# Editing a nanobody against a Bradyrhizobium C58 peptidase domain

A phenylalanine stands out on one of this target's strands, an aromatic patch in a site otherwise rich in serine, threonine and glutamate. The target is a Peptidase C58 YopT-type domain-containing protein from Bradyrhizobium, possibly just one domain of it, and the binder is a 122-residue nanobody. All structures and binding changes here are computed predictions, not measurements.

Target: MEEAGLEPAGEEKRFAFGKSSNVKSMVNEINEDGSNHLLSLYFAEGGAHTVATSASNGTTTLFDPNYGEFTVRSDPDQMASLLQSLANRYRNPNGQHLSTITTQRMQ

Starting binder: EVQLQASGGGLVQAGGSLRLSCAASGSSGMVYLMAWYRQSPGKERELVAKSFFKRTKYADSVKGRFTISNDAAKNTVDLQMNSLKPEDTAVYYCNARVYKPRGYSSVNEDVWGQGTQVTVSS

Co-folded model of the target and the binder:
């Protein structure tokens, strides 16, 4: 009913990045049609960075304020690959190693 | 802390246009939603428009006349107001929702800018 009233809904969920079962569970949630999430990327060296995702009509878009917008099919393999590509962008220039992702559903 | 600076108000004749701008500054968290509200004398503050990512919502009274847009590179949100009516006279407020990741206890904050007066004369 309320469409643009995007508020945090429910508790944050925590996923260890680098465990395939955790990544699979996380991307299935992110790819749920009609869903919106804030993803917080926690690095082993410390610090956190937040990106946004929106899934609609079989595609999922991720917005990273640092690197822009990326759209993939709402397919677990494609979404996992996108997240790995994003992790590589943080690792290669700055040596930041993505350790944990938390998800916050927006509704 | 995130801080909001609004600008662009003023006096305009009915039928005219104004563009309001709101800039968010500060490095504490992610601004994920920006909005414009307005308040006329003797009335409660009402939503005019809001923007999250690629989604926008407008109050019925301004649809087709006002356009909200954001610029992620400048961390700004603008409100283009066309075909202004005397009824649009109000103080306009910029609003932002800020998400601060903190693991299990992440925080959402509601931040308001100072109002800017828009006056539409007949």
């Amino acid at each position: 009913m309320e469409e643009a009233g995007l508020e945090p809904a429910g508790e944050e969920k925590r996923f260890a990045f680098g465990k395939s079962s955790n990544v699979k569970s996380m991307v299935n949630e992110i790819n749920e049609d009609g869903s919106n999430h804030l993803l917080s990327l926690y690095f082993a060296e410390g610090g956190a960075h937040t990106v946004a995702t929106s899934a609609s009509n079989g595609t999922t878009t991720l917005f990273d304020p640092n690197y822009g917008e990326f759209t993939v099919r709402s397919d677990p393999d494609q979404m996992a690959s996108l997240l790995q590509s994003l992790a590589n962008r943080y690792r290669n220039p700055n040596g930041q190693h993505l350790s944990t992702i938390t998800t916050q559903r927006m509704q | 802390e995130v801080q909001l600076q609004a600008s662009g108000g003023g006096l305009v004749q009915a039928g005219g246009s104004l563009r309001l701008s709101c800039a968010a500054s500060g490095s504490s968290g992610m601004v994920y939603l920006m909005a414009w509200y307005r308040q006329s004398p003797g009335k409660e503050r009402e939503l005019v428009a809001k923007s999250f990512f690629k989604r926008t919502k407008y109050a019925d009274s301004v649809k087709g006349r006002f356009t909200i847009s954001n610029d992620a590179a400048k961390n700004t949100v603008d409100l283009q107001m066309n075909s202004l009516k005397p009824e649009d006279t109000a103080v306009y407020y910029c609003n932002a929702r800020v998400y601060k990741p903190r693991g299990y206890s992440s925080v959402n904050e509601d931040v308001w800018g100072q109002g800017t007066q828009v006056t539409v004369s007949s």

Numbering runs sequentially along each chain, with no antibody scheme. That phenylalanine is target F63, and the binder starts with its CDR2 residue F53 and framework residue A72 against it. CDR1 lies over target L38, T50 and M106, while CDR3 reaches target E7, E12 and Y42. Each trial edits the running best and is compared with it.

## Trial 1: F to Y at position 52

Binder F52, in CDR2, rests against target L6 and N36. Carrying this edit, the binder is predicted to attach about as firmly as before, so the starting design stays.

Y52 keeps the L6 contact but loses N36. The ring appears tolerated, with no evident use for its hydroxyl.

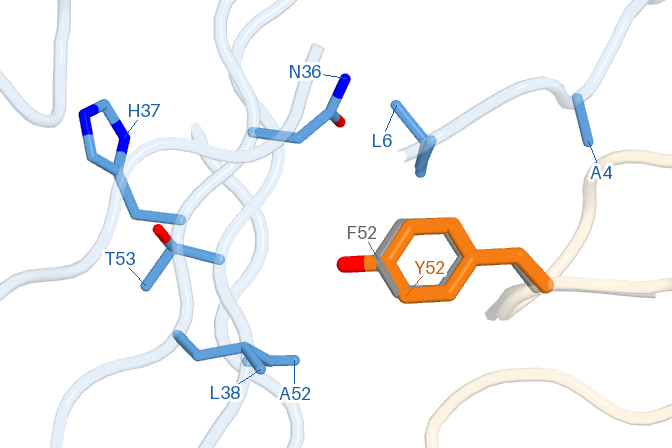
F to Y at position 52 near target L6, N36 and L38, with the old side chain gray, the new one orange and target residues blue. Throughout, dashed lines are the polar contacts of just the one model drawn; the description keeps to bonds found in a majority of the models.

## Trial 2: F to D at position 53, N to Y at position 108

Binder F53 contacts target S54, T61, F63 and E69, and N108 in CDR3 touches target P8. Following these edits, predicted binding is far weaker, and both are dropped.

The complex cannot be modelled reliably. Putting a carboxylate beside target F63 and E69 may be costly, but either edit could be responsible.

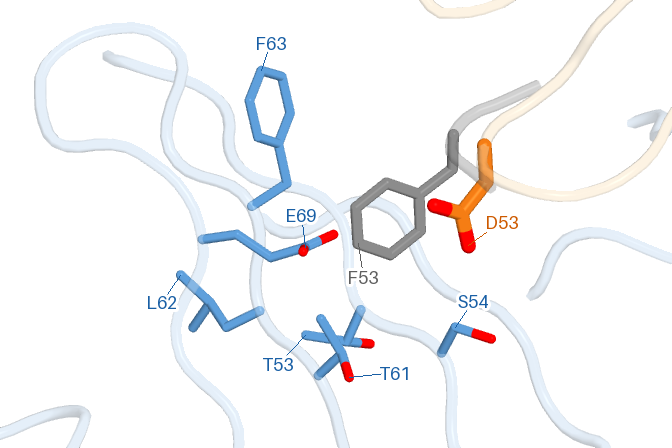
F to D at position 53, with target S54, T61, F63 and E69.

## Trial 3: K to R at position 54, Y to R at position 99

Binder K54 packs against target E69 and forms a salt bridge with it. Y99, in CDR3, hydrogen bonds to target E12 and lies against L38, T50 and Q104. This variant's predicted affinity is far higher, and it becomes the running best.

R54 retains the salt bridge. R99 keeps the tyrosine's packing partners, forms a salt bridge with target E12 and hydrogen bonds to Q104. A long cation plausibly suits this acidic spot, though the two edits share the credit.

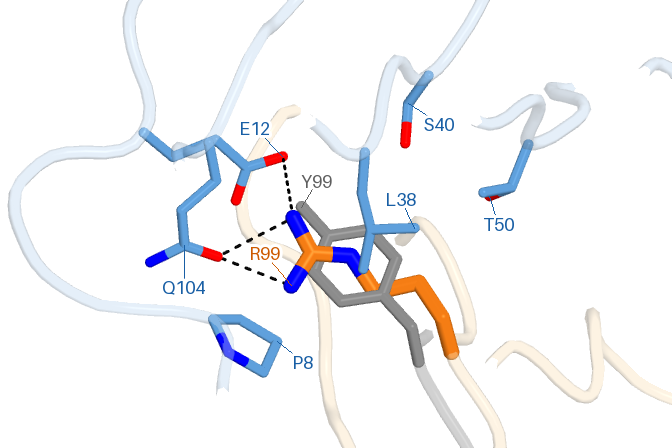
Y to R at position 99, with target E12, L38, T50 and Q104.

## Trial 4: L to I at position 33

Binder L33, in CDR1, touches target L6. Introducing isoleucine leaves the computed affinity about unchanged, and leucine stays.

I33 makes the same contact, suggesting that either aliphatic shape serves.

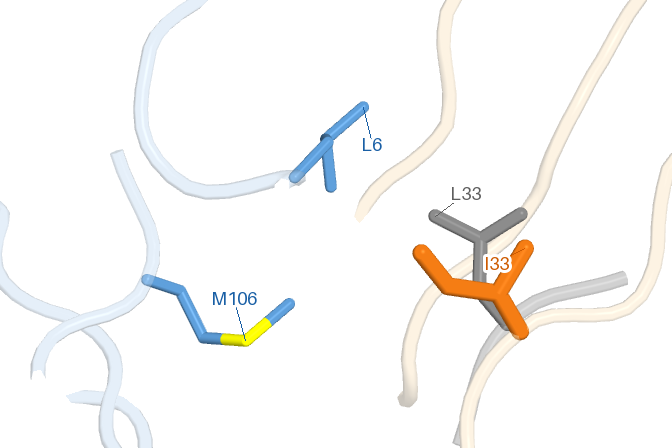
L to I at position 33, with target L6 and M106.

## Trial 5: S to I at position 106

Binder S106, in CDR3, hydrogen bonds to target E12 through both backbone and side chain. In this variant, the modelled association is far weaker, so the edit is discarded.

I106 leans on target S40 and Y42 instead, and both bonds to E12 disappear. Binder R99 also trades its bond to target Q104 for one to S40. The new packing probably cannot repay the loss of polar anchoring.

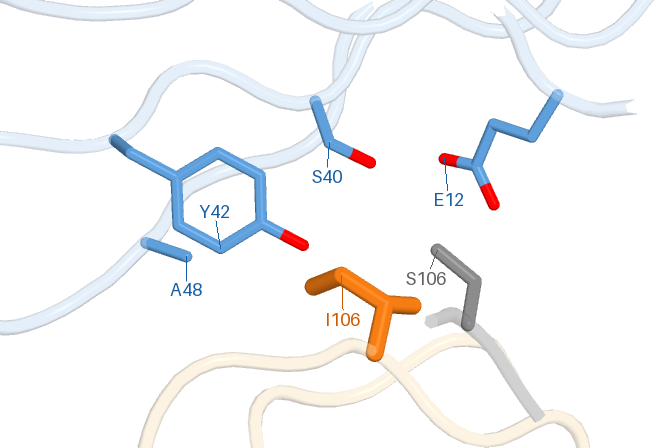
S to I at position 106, with target E12, S40 and Y42.

## Trial 6: Y to R at position 32, K to R at position 57

Binder Y32, in CDR1, sits against target P8, L38 and M106, while K57 in CDR2 touches target E3. With these edits, the binder is expected to hold far less firmly, and neither is kept.

No trustworthy pose emerges. Replacing a ring with a charge among three nonpolar neighbours looks the harsher change, but it is not tested alone.

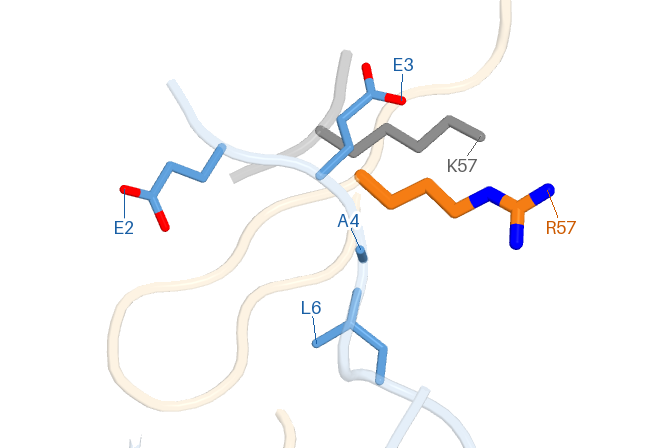
K to R at position 57, with target E2, E3, A4 and L6.

## Trial 7: R to Y at position 97, S to R at position 106

In CDR3, binder R97 forms a salt bridge with target E7, and S106 bonds to target E12. Following these edits, the binder is predicted to bind far more weakly, and the running best stands.

The binder's placement is too uncertain for contacts to be read. Both edits disturb links to glutamates, which may explain the decline.

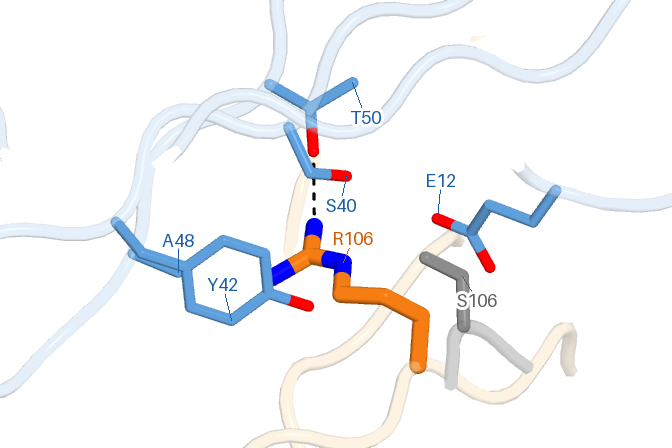
S to R at position 106, with target E12, S40 and Y42.

## Trial 8: R to D at position 55, P to H at position 101

Binder R55, in CDR2, hydrogen bonds to target N36 and S54. P101, in CDR3, lies against target Y42 and A48. Predicted affinity is higher for this variant, and both edits carry forward.

D55 still bonds to target N36 and now touches L6. H101 hydrogen bonds to target S40 and T50 and packs against both, along with Y42, A48 and H49. Binder K50 also gains a salt bridge with target E7. An imidazole seems well matched to this hydroxyl-lined surface, although its share of the gain is not isolated.

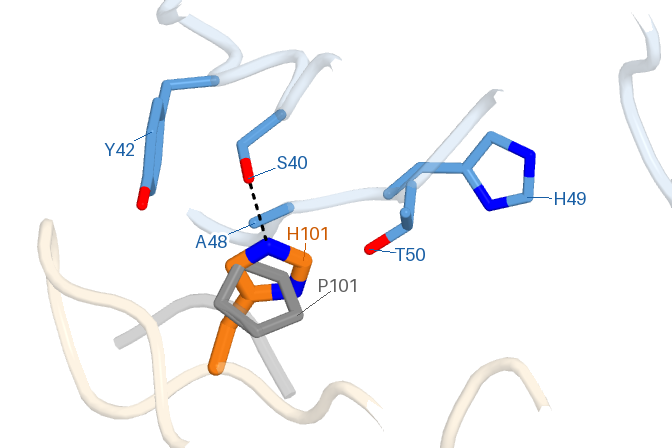
P to H at position 101, with target S40, Y42, A48, H49 and T50.

## Trial 9: F to R at position 52, R to Y at position 97

Binder F52 now nestles among target L6, N36, L38, A52 and M106, and R97 pairs with target E7. Introducing these edits sharply decreases predicted affinity, so both are rejected.

R52 has only a hydrogen bond to the backbone of target Q107. Y97 touches target L6 and bonds to its backbone. These contacts are probably poor replacements for a filled, largely nonpolar pocket and a salt bridge.

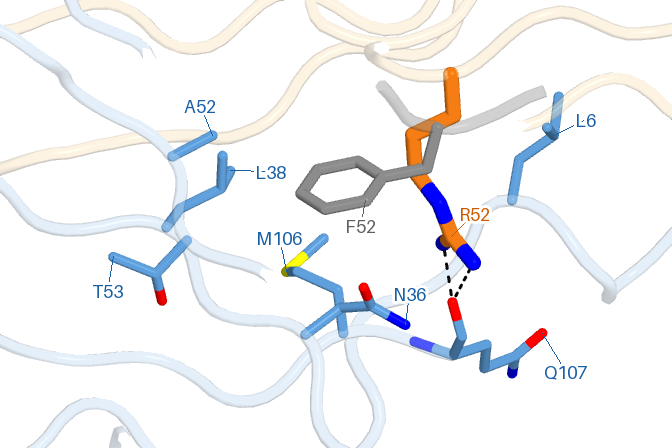
F to R at position 52, with target L6, L38, M106 and Q107.

## Trial 10: R to Y at position 54, T to I at position 56

Binder R54 forms a salt bridge with target E69, while its CDR2 neighbour T56 only grazes target L6. In this variant, the modelled association is about as strong as in the running best, which is retained.

Y54 hydrogen bonds to target E69, and I56 finds no lasting partner. A positive charge at 54 therefore seems dispensable here.

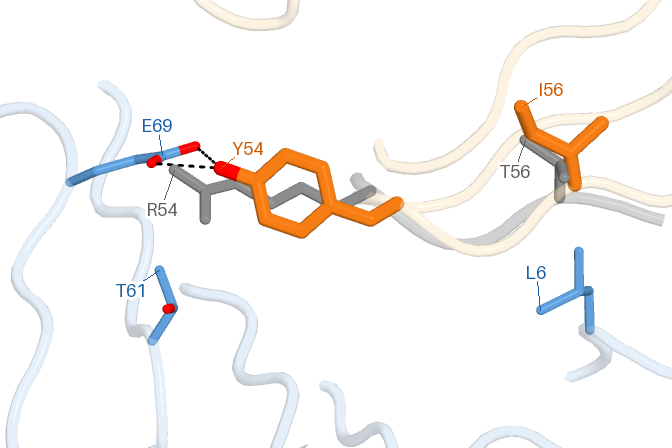
R to Y at position 54 and T to I at position 56, with target L6, T61 and E69.

## Trial 11: K to G at position 50, F to D at position 53

Binder K50, in CDR2, bonds to the backbone of target E3 and G5, touches L6 and pairs with E7. F53 covers target S54, T61, F63 and E69. Carrying these edits, the binder is predicted to attach less firmly, and they are set aside.

G50 makes no consistent contact. D53 hydrogen bonds to target S54 and T61, but leaves F63 and sits near the like charge of E69. Lost anchoring and repulsion could both contribute.

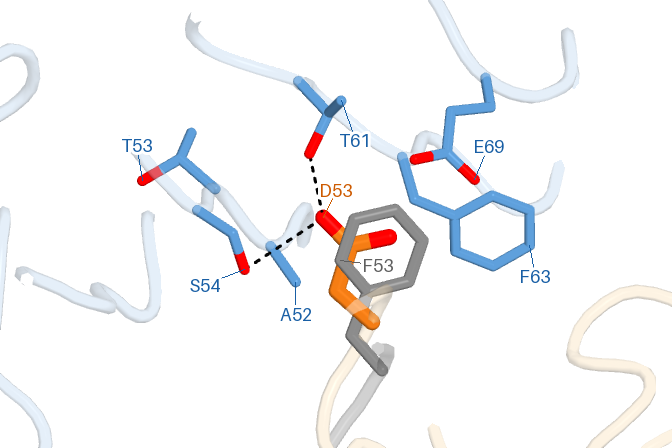
F to D at position 53, with target S54, T61, F63 and E69.

## Trial 12: L to Y at position 33, H to S at position 101

Binder L33 touches target L6, and H101 spans target S40, Y42 and A48 through T50. Following these edits, computed binding is far weaker, so neither survives.

Y33 still meets target L6, but S101 only brushes S40, A48 and T50. Binder K50 also loses its links to target G5 and E7. Serine is probably too short for this surface, though the bulkier Y33 may share the blame.

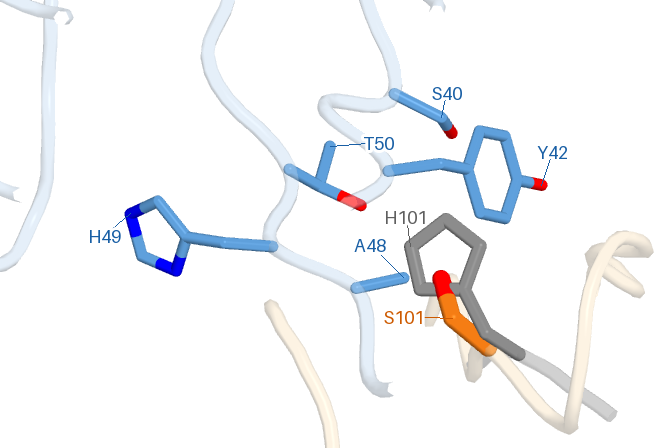
H to S at position 101, with target S40, Y42, A48 and T50.

## Trial 13: F to L at position 53

Binder F53 lies against target S54, T61, F63 and E69. This variant's predicted affinity is higher, making it the running best.

L53 keeps the first three contacts, leaves target E69 and adds A52 and T53. Next door, binder R54 gains hydrogen bonds to target S56. The smaller hydrophobe apparently settles better against the strands while still covering F63.

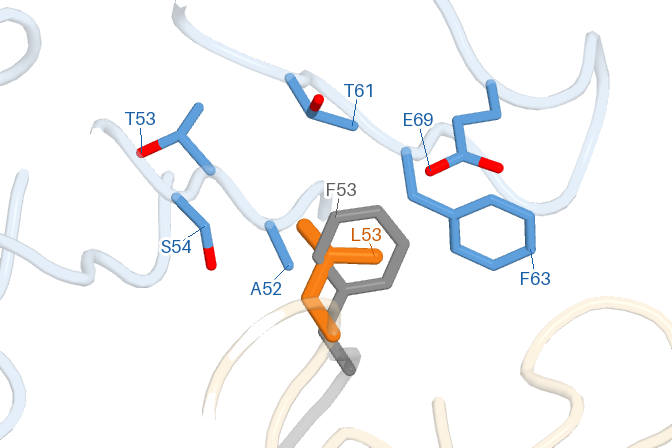
F to L at position 53, with target A52, T53, S54, T61 and F63.

## Trial 14: F to W at position 52

Binder F52 occupies the pocket of target L6, N36, L38, A52 and M106. Introducing tryptophan greatly decreases predicted affinity, and phenylalanine stays.

W52 keeps every partner, adds target H37 and hydrogen bonds to N36, so its own contacts do not explain the result. Binder Y32 loses target P8, and R54 loses contacts with target S54 and S56, hinting that the larger ring displaces its neighbours.

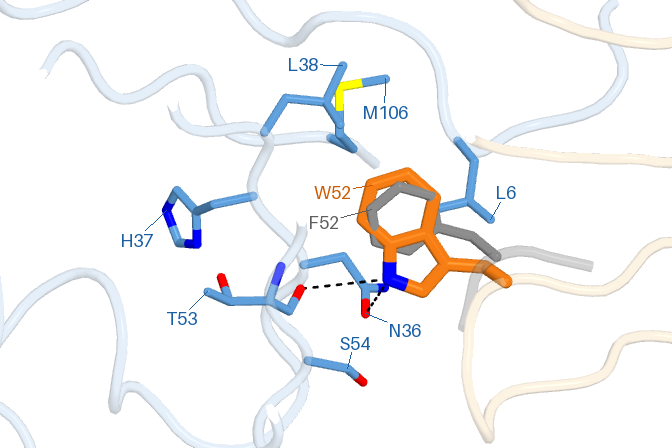
F to W at position 52, with target L6, N36, H37, L38 and M106.

## Trial 15: M to T at position 30, L to R at position 53

Binder M30, in CDR1, touches target T50, V51, F63 and P65, while L53 covers target A52 through S54, T61 and F63. In this variant, the modelled association is weaker, and the edits are dropped.

T30 bonds to the backbone of target T50 but loses V51 and F63. R53 forms a salt bridge with target E69 but loses T53 and T61. The polar gains seemingly fail to cover the lost packing.

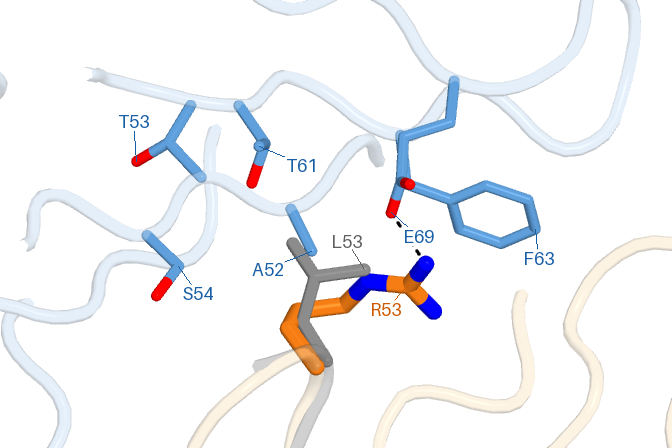
L to R at position 53, with target A52, S54, F63 and E69.

## Trial 16: F to V at position 52, Y to T at position 104

Binder F52 fills its pocket, while Y104 in CDR3 rests on target Y42 and uses its backbone to bond to target R14 and Y42. Carrying these edits, the binder is expected to attach far less firmly, so the running best is unchanged.

V52 reaches only target N36, and T104 keeps only the backbone bond to target Y42. Losing either ring could account for the drop.

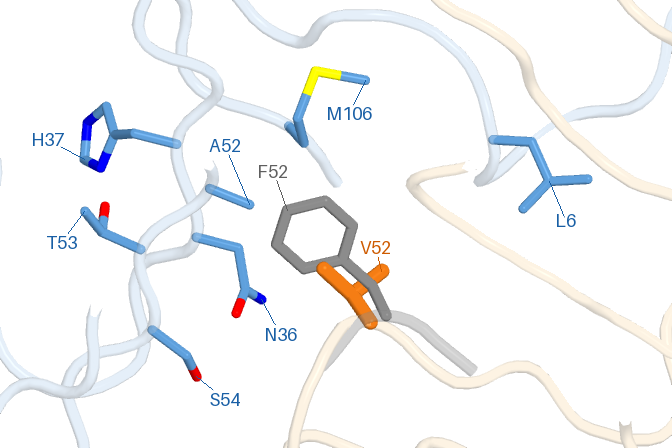
F to V at position 52, with target L6, N36, A52 and M106.

## The resulting design

The overall best comes from trial 13. It carries F to L at position 53, K to R at position 54, R to D at position 55, Y to R at position 99 and P to H at position 101. Its interface is confidently modelled, and it is predicted to bind far better than the starting design.

Final binder: EVQLQASGGGLVQAGGSLRLSCAASGSSGMVYLMAWYRQSPGKERELVAKSFLRDTKYADSVKGRFTISNDAAKNTVDLQMNSLKPEDTAVYYCNARVRKHRGYSSVNEDVWGQGTQVTVSS

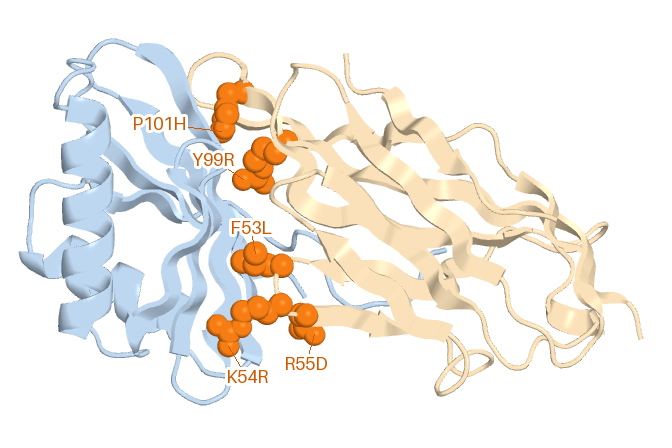
The final complex, with the target pale blue, the binder pale orange and side chains that differ from the start as orange spheres.

## What this target wants

The predictions favor well-sized hydrophobes in the binder's CDR1 and CDR2. Position 52 suits phenylalanine against target L6, L38 and M106, with tyrosine tolerated in the starting design. Position 53 prefers leucine beside target F63, and M30 and Y32 supply further packing.

Along the target's acidic N-terminal stretch, they favor binder K50 and R97 facing E7, with R99 and a small hydrogen-bonding S106 facing E12. Binder H101 and Y104 cover the surface around target Y42, and D55 bonds to target N36. Binder positions 54 and 56 look more forgiving, and 33 accepts leucine or isoleucine.

The clearest things to avoid are tryptophan at binder position 52 and isoleucine at 106, each costly alone. Paired edits also argue, less conclusively, against charge at 32, 52 or 53, small residues at 52 or 101, and removing the cations at 50 or 97.